Client: The target is a bacterial VapC family toxin from a type II toxin-antitoxin system.

Target sequence: MFLLDTNICIFLIKKKNQILIDKINKNYNKGIFISTLTLAELEFGIQNSEQKEKNRISLIEFLTIFDVLPFEERDTQAFGIIKADLRKSGNLISSIDALLAAQAISRNLIFITNNTKEFKRVKNLIFEDWSQ

Starting nanobody, numbered sequentially like the target: EVQLLESGGGLVQPGGSLRLSCAASGFTFRNRALSWVRQAPGKGPEWVSAIYLGGGLADYADSVKGRFTISRDNSKNTLYLQMNSLRAEDTAVYYCAKGWVKFGNLFDYRGQGTLVTVSS

Predicted structure:
Amino acid sequence: MFLLDTNICIFLIKKKNQILIDKINKNYNKGIFISTLTLAELEFGIQNSEQKEKNRISLIEFLTIFDVLPFEERDTQAFGIIKADLRKSGNLISSIDALLAAQAISRNLIFITNNTKEFKRVKNLIFEDWSQ
Amino acid sequence: EVQLLESGGGLVQPGGSLRLSCAASGFTFRNRALSWVRQAPGKGPEWVSAIYLGGGLADYADSVKGRFTISRDNSKNTLYLQMNSLRAEDTAVYYCAKGWVKFGNLFDYRGQGTLVTVSS
């Protein structure tokens, strides 16, 4: 089962990467999730947009495709571990990215991202780049 | 296996009301936004409305705003469409849908549909 990064969701909404679309279609029946954290970022993107109504409809249609997975109390311990480990190693990763990684680890999900350089620093995270 | 089963359609006079239901199974209902789509005779499918996971946020096509209300009961795995002030142009087969009709080769699951006829 898989958890999508926010950037991957943006590429899918805009239909800008055929390799990614093909990977989604191939793996759709294996379970693909979107975090409520990603949803919060996409909602921010709508409010920053000049085409709010059009982008609202696109987001709603997109959300009918995948299961939305709430960030919950059970994910908080993995976040604490990840953030402490990254601080000790002097690696910087955004708090949102660390929260997404924590959810993927705590739920035993494969994290789908095109930012492999940053996420390879997260101990115990299993990730794949479906954009290439 | 995903299953969607629409009901509540029928014949109604202009200005009347109907409430459609959709019983869902085979997926985690509470974790997904859901939509209503309709198809009038001889026309392509038209998106009608969608509702977010918790039911507190919804959106509507301009043609139905103010007349239709989408809702969901996550404890019963059921999606609803309350249709008021019905017009002849609302005549269509109504489907609840999981997936995006226009999203390439991704899955587009919808039920058998329920016919709504608005006629004098």
């Amino acid at each position: 089962m898989f958890l999508l990064d926010t950037n991957i969701c943006i590429f899918l909404i805009k239909k800008k990467n055929q390799i990614l679309i093909d990977k989604i279609n191939k793996n759709y029946n294996k379970g693909i999730f979107i975090s409520t954290l990603t949803l919060a970022e996409l909602e921010f993107g709508i409010q920053n947009s000049e085409q709010k109504e059009k982008n609202r409809i696109s987001l709603i249609e997109f959300l009918t495709i995948f299961d939305v997975l709430p960030f919950e109390e059970r994910d908080t311990q993995a976040f604490g571990i990840i953030k402490a480990d990254l601080r000790k190693s002097g690696n910087l990763i955004s708090s949102i990215d660390a929260l997404l990684a924590a959810q993927a680890i705590s739920r035993n999900l494969i994290f789908i991202t095109n930012n492999t350089k940053e996420f390879k620093r997260v101990k115990n995270l299993i990730f794949e780049d479906w954009s290439q | 296996e995903v299953q969607l089963l629409e009901s509540g359609g029928g014949l109604v006079q202009p200005g009347g009301s109907l409430r459609l239901s959709c019983a869902a199974s085979g997926f985690t209902f509470r974790n997904r936004a859901l939509s209503w789509v309709r198809q009038a005779p001889g026309k392509g499918p038209e998106w009608v409305s969608a509702i977010y996971l918790g039911g507190g946020l919804a959106d509507y096509a301009d043609s139905v705003k103010g007349r239709f209300t989408i809702s969901r009961d996550n404890s019963k795995n059921t999606l609803y469409l309350q249709m008021n002030s019905l017009r002849a142009e609302d005549t269509a087969v109504y489907y609840c849908a999981k997936g995006w009709v226009k999203f390439g080769n991704l899955f587009d699951y919808r039920g058998q549909g329920t016919l709504v006829t608005v006629s004098s």

Consultant: Every structure and outcome here reflects a computed picture of the interface rather than a laboratory measurement.

Client: What do N31D and S35D do?

Consultant: Binder Asn31 lies against target Asp67 and shares a backbone hydrogen bond with Val68; binder Ser35 grazes target Thr64. Predicted affinity decreases, and no reliable pose emerges. Repulsion from Asp67 may contribute, but either replacement could be responsible.

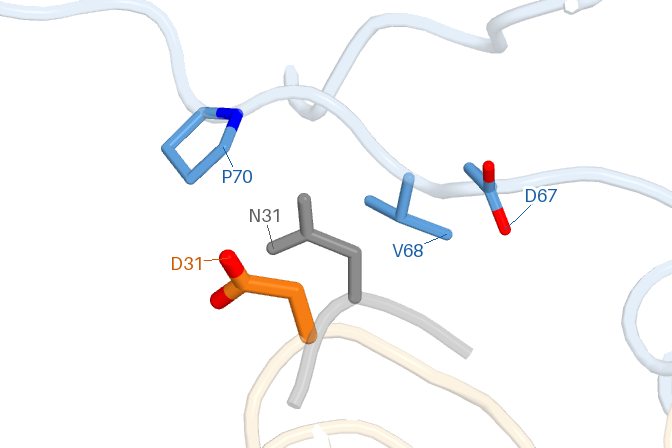
N31D near target Asp67, Val68 and Pro70, with the old side chain gray, the new orange and target residues blue. The close-ups each come from a single predicted structure, whose polar contacts are dashed; a bond that most other predictions lack is treated as absent in the text.

Client: And R32Q with K98I?

Consultant: Binder Arg32 forms a salt bridge with target Asp67 and hydrogen bonds to Tyr28 and the Thr64 and Ile65 backbone. Binder Lys98 brushes target Tyr28 and Thr64. This mutant is predicted to bind worse. Its placement is uncertain, plausibly because shorter, neutral glutamine cannot sustain arginine's network.

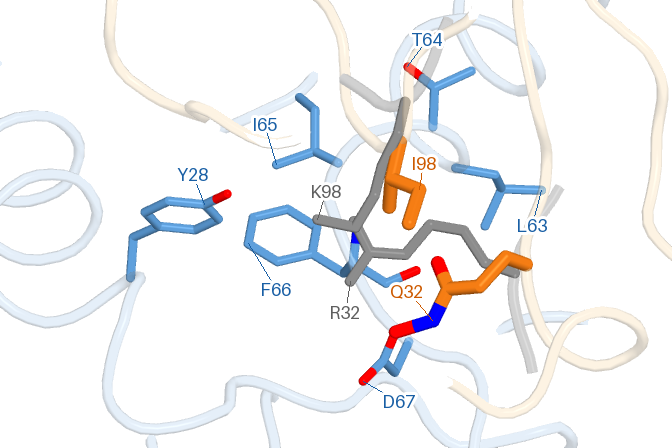
R32Q and K98I beside target Tyr28 and Leu63 through Asp67.

Client: What about L106I?

Consultant: Binder Leu106 rests on target Ile65. Predicted affinity is essentially unchanged. Isoleucine makes no lasting contact, suggesting that this packing matters little here.

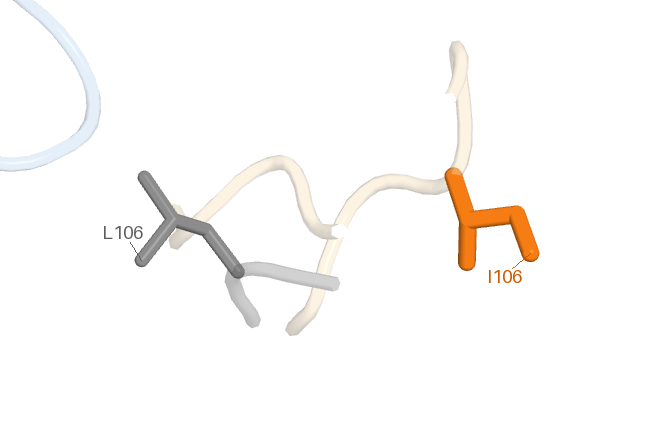
L106I, with the old binder laid onto the new pose.

Client: L53D with F103M?

Consultant: Binder Leu53 meets target Val68, while binder Phe103 has no stable partner. The pair is predicted to bind worse, without a dependable pose. Placing a carboxylate against hydrophobic valine may be costly.

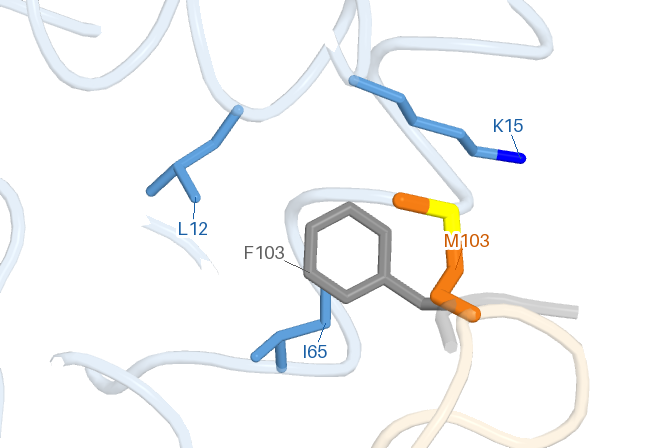
F103M near target Leu12, Lys15 and Ile65.

Client: How do N31Y and R32W fare?

Consultant: Both original residues engage the target strand around Asp67. Predicted affinity decreases, so the start remains the running best. The geometry is unresolved, but bulky aromatics may crowd the strand, and neither can supply the salt bridge.

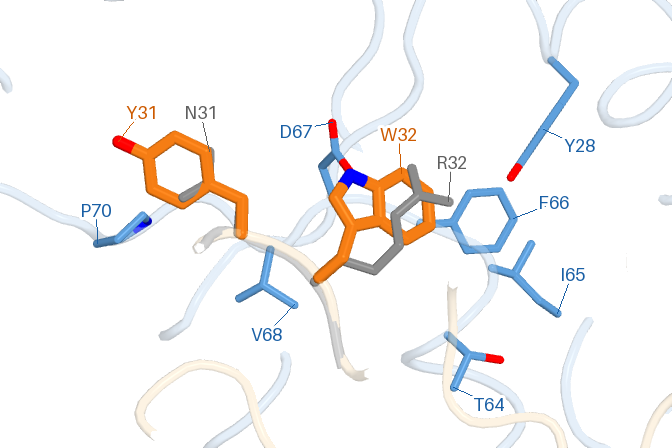
R32W and N31Y laid onto the earlier pose, near target Tyr28, Asp67 and Val68.

Client: L53S with F107I?

Consultant: Binder Leu53 leans on target Val68, and binder Phe107 lacks a consistent contact. This mutant is predicted to bind far better and becomes the running best. Serine only skims Val68 and isoleucine finds no steady partner, so the contacts leave the gain unexplained.

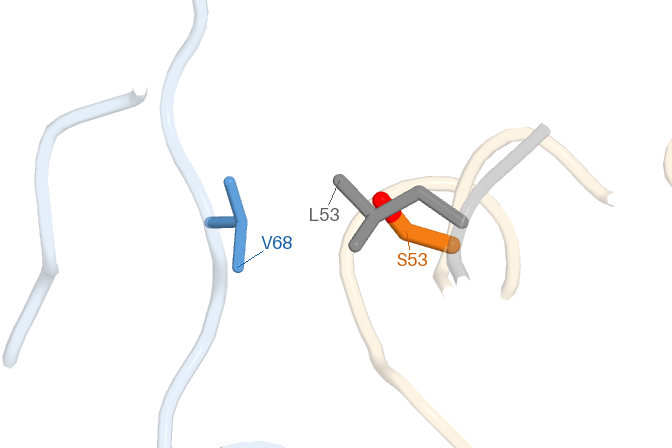
L53S beside target Val68.

Client: From there, S53R and I107F?

Consultant: Binder Ser53 has just that light touch, and Ile107 nothing persistent. Predicted affinity increases, and both replacements carry forward. Arg53 settles against target Val68, while the restored Phe107 covers target Ile57, Ile60 and Glu61. Only L53R now separates this design from the start, which supports arginine over leucine.

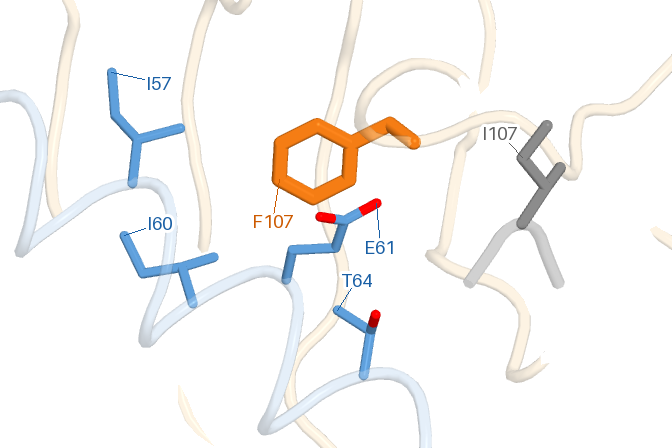
I107F near target Ile57, Ile60, Glu61 and Thr64, with the old binder laid onto the new pose.

Client: What does W100S do?

Consultant: Binder Trp100, in CDR3, makes only glancing contact with target Ile65. Predicted affinity increases greatly, giving a new running best. Serine is equally marginal there, but binder Arg53 gains a hydrogen bond to the target Val68 backbone, and binder Phe103 a backbone hydrogen bond to target Lys15. Removing bulk probably lets the loops seat more closely.

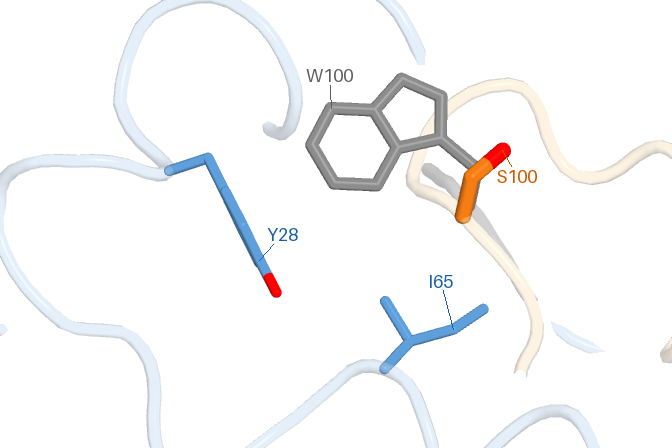
W100S near target Tyr28 and Ile65.

Client: S35Q with V101I?

Consultant: Binder Ser35 has no regular contact; Val101 sits against target Asn25 and Tyr28, with a backbone hydrogen bond to Asn25. The mutant is predicted to bind far worse. Glutamine grazes target Ile60, isoleucine keeps only Tyr28, and binder Phe103 loses target Lys15. Extra bulk at either position may displace CDR3.

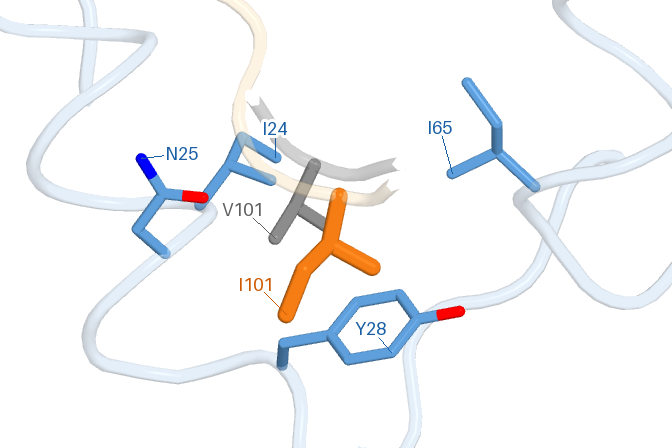
V101I near target Ile24, Asn25, Tyr28 and Ile65.

Client: And R53L with L106P?

Consultant: Binder Arg53 bonds to the target Val68 backbone and lies along Val68 and Pro70; binder Leu106 now meets target Glu61. Predicted affinity decreases sharply. Leu53 contacts target Leu63 and Val68 without that bond, and proline holds no contact. The lost bond, a constrained CDR3, or both could explain it.

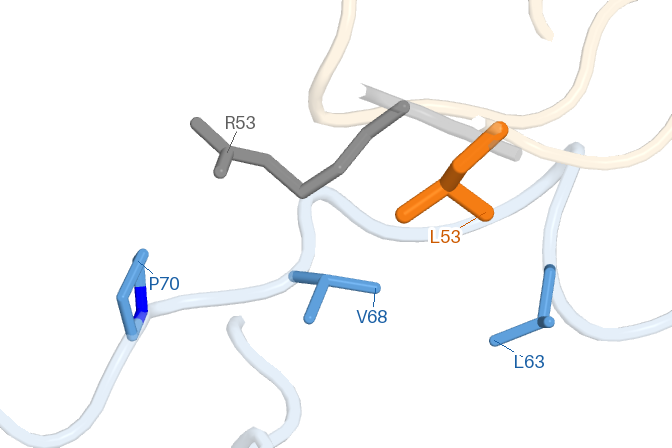
R53L near target Leu63, Val68 and Pro70.

Client: V101T alone?

Consultant: Binder Val101 nestles against target Asn25 and Tyr28. Predicted affinity holds about level, so valine stays. Threonine keeps the backbone bond and Tyr28 contact, reaches target Ile24 and adds a hydrogen bond to Asn25. Its similar size probably suits the site.

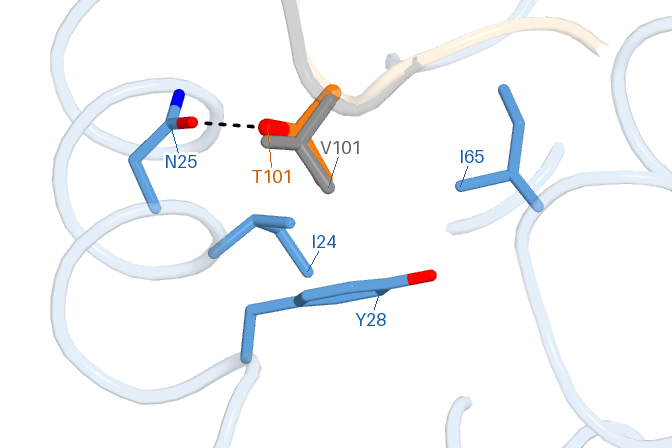
V101T near target Ile24, Asn25, Tyr28 and Ile65.

Client: What about S35N and R53K?

Consultant: Binder Ser35 has no firm partner, whereas Arg53 engages target Val68 and Pro70. Together these are predicted to bind far worse, with no trustworthy placement. Lysine keeps the charge but may miss arginine's bonding geometry; asparagine could also be at fault.

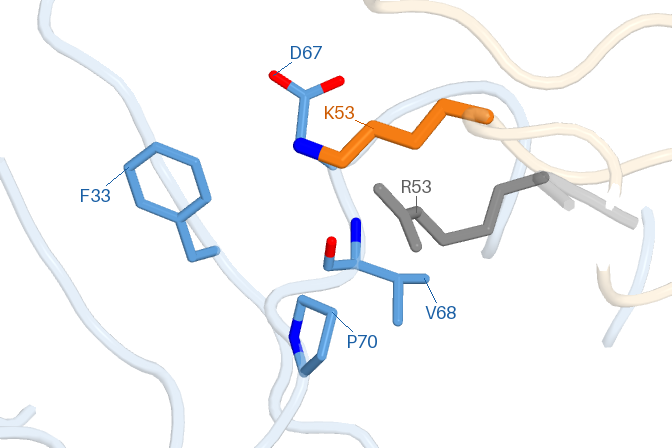
R53K near target Phe33, Asp67, Val68 and Pro70.

Client: R53L with V101S?

Consultant: Binder Arg53 holds target Val68 and Pro70, and binder Val101 holds target Asn25 and Tyr28. There is a large decrease in predicted affinity. Serine still reaches both partners, but leucine loses Pro70 and the backbone bond, making it the likelier cause.

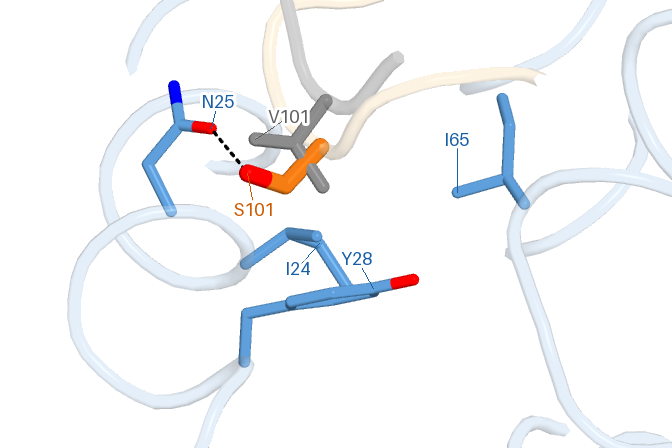
V101S near target Ile24, Asn25, Tyr28 and Ile65.

Client: N105Q with L106P?

Consultant: Binder Asn105 brushes target Glu61, and binder Leu106 presses against it. This mutant is predicted to bind much worse. Glutamine meets target Ile65, proline is disengaged, and hydrogen bonds to target Val68 and Lys15 disappear. Proline may distort the loop, though it never appears alone.

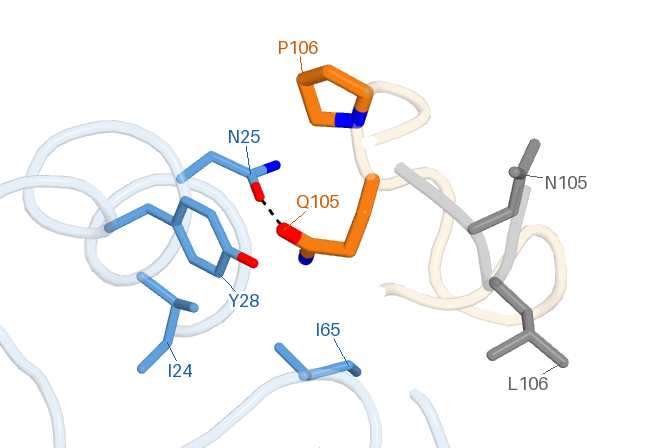
N105Q and L106P with target Ile24, Asn25, Tyr28 and Ile65, the old binder laid onto the new pose.

Client: How about K98T?

Consultant: Binder Lys98 lies against target Thr64. Predicted affinity decreases steeply, and the pose becomes uncertain. Short, branched threonine probably cannot reach as far or support CDR3 in the same way.

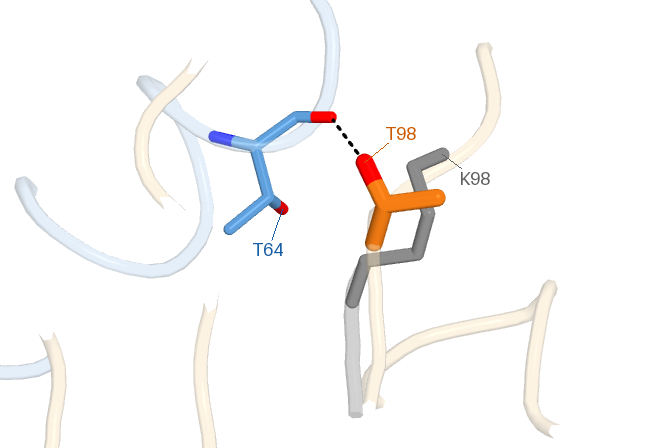
K98T beside target Thr64.

Client: V101S with N105Q?

Consultant: Binder Val101 contacts target Asn25 and Tyr28, while binder Asn105 skims target Glu61. The mutant is predicted to bind about equally well, and the running best stands. Serine bonds to Asn25 and retains Tyr28; glutamine remains peripheral. This tolerance points toward R53L and L106P as the costly partners in their earlier pairings.

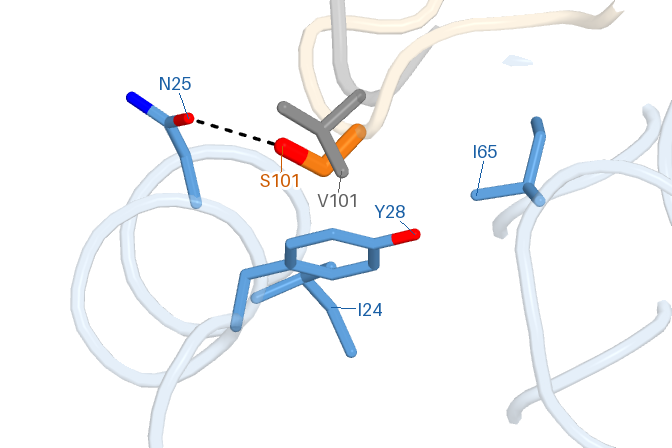
V101S alongside target Ile24, Asn25, Tyr28 and Ile65.

Client: And R53S with V101I?

Consultant: Binder Arg53 supplies the bond to target Val68, and binder Val101 the bond to target Asn25. Predicted affinity decreases. Serine scarcely reaches Val68, and isoleucine only brushes target Leu12, Ile24, Asn25 and Ile65. Looser contact at both sites may contribute.

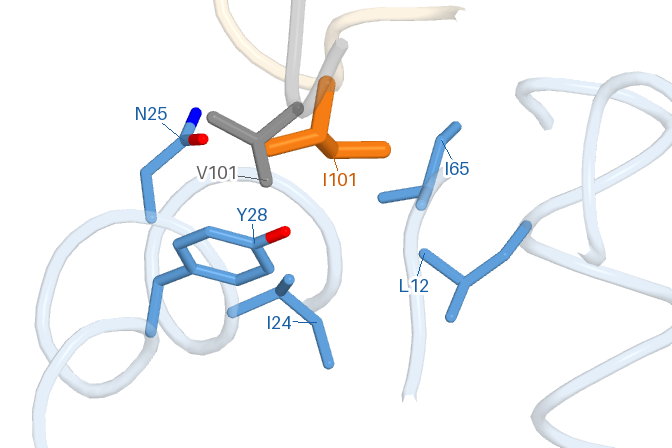
V101I near target Leu12, Ile24, Asn25, Tyr28 and Ile65.

Client: Which design is best overall?

Consultant: The one carrying L53R and W100S, predicted to bind far better than the start: EVQLLESGGGLVQPGGSLRLSCAASGFTFRNRALSWVRQAPGKGPEWVSAIYRGGGLADYADSVKGRFTISRDNSKNTLYLQMNSLRAEDTAVYYCAKGSVKFGNLFDYRGQGTLVTVSS

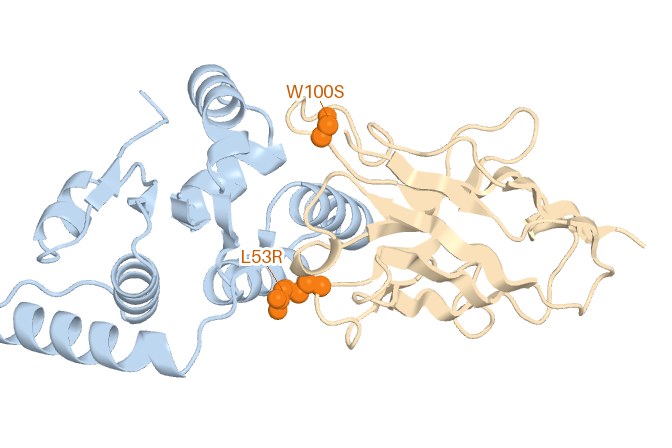
The final complex, target pale blue and binder pale orange, with the L53R and W100S side chains as orange spheres.

Client: So what does this target want from a binder?

Consultant: The predictions favor polar anchors along the target strand: binder Arg32 pairing with target Asp67, and binder Asn31 and Arg53 bonding to the target Val68 backbone. Hydrophobic side chains cover the helices, with binder Trp47 on target Ile57 and Ile60, and binder Phe103 among target Leu12, Ile21, Ile24 and Ile65. In CDR3, they favor long Lys98, small Ser100 and a compact residue at 101, whether valine, threonine or serine.

They disfavor tryptophan at binder position 100, threonine at 98 and leucine at 53. Replacing Arg32, enlarging Ser35 or introducing Ile101 or Pro106 also looks unfavorable, although that evidence comes only from paired replacements.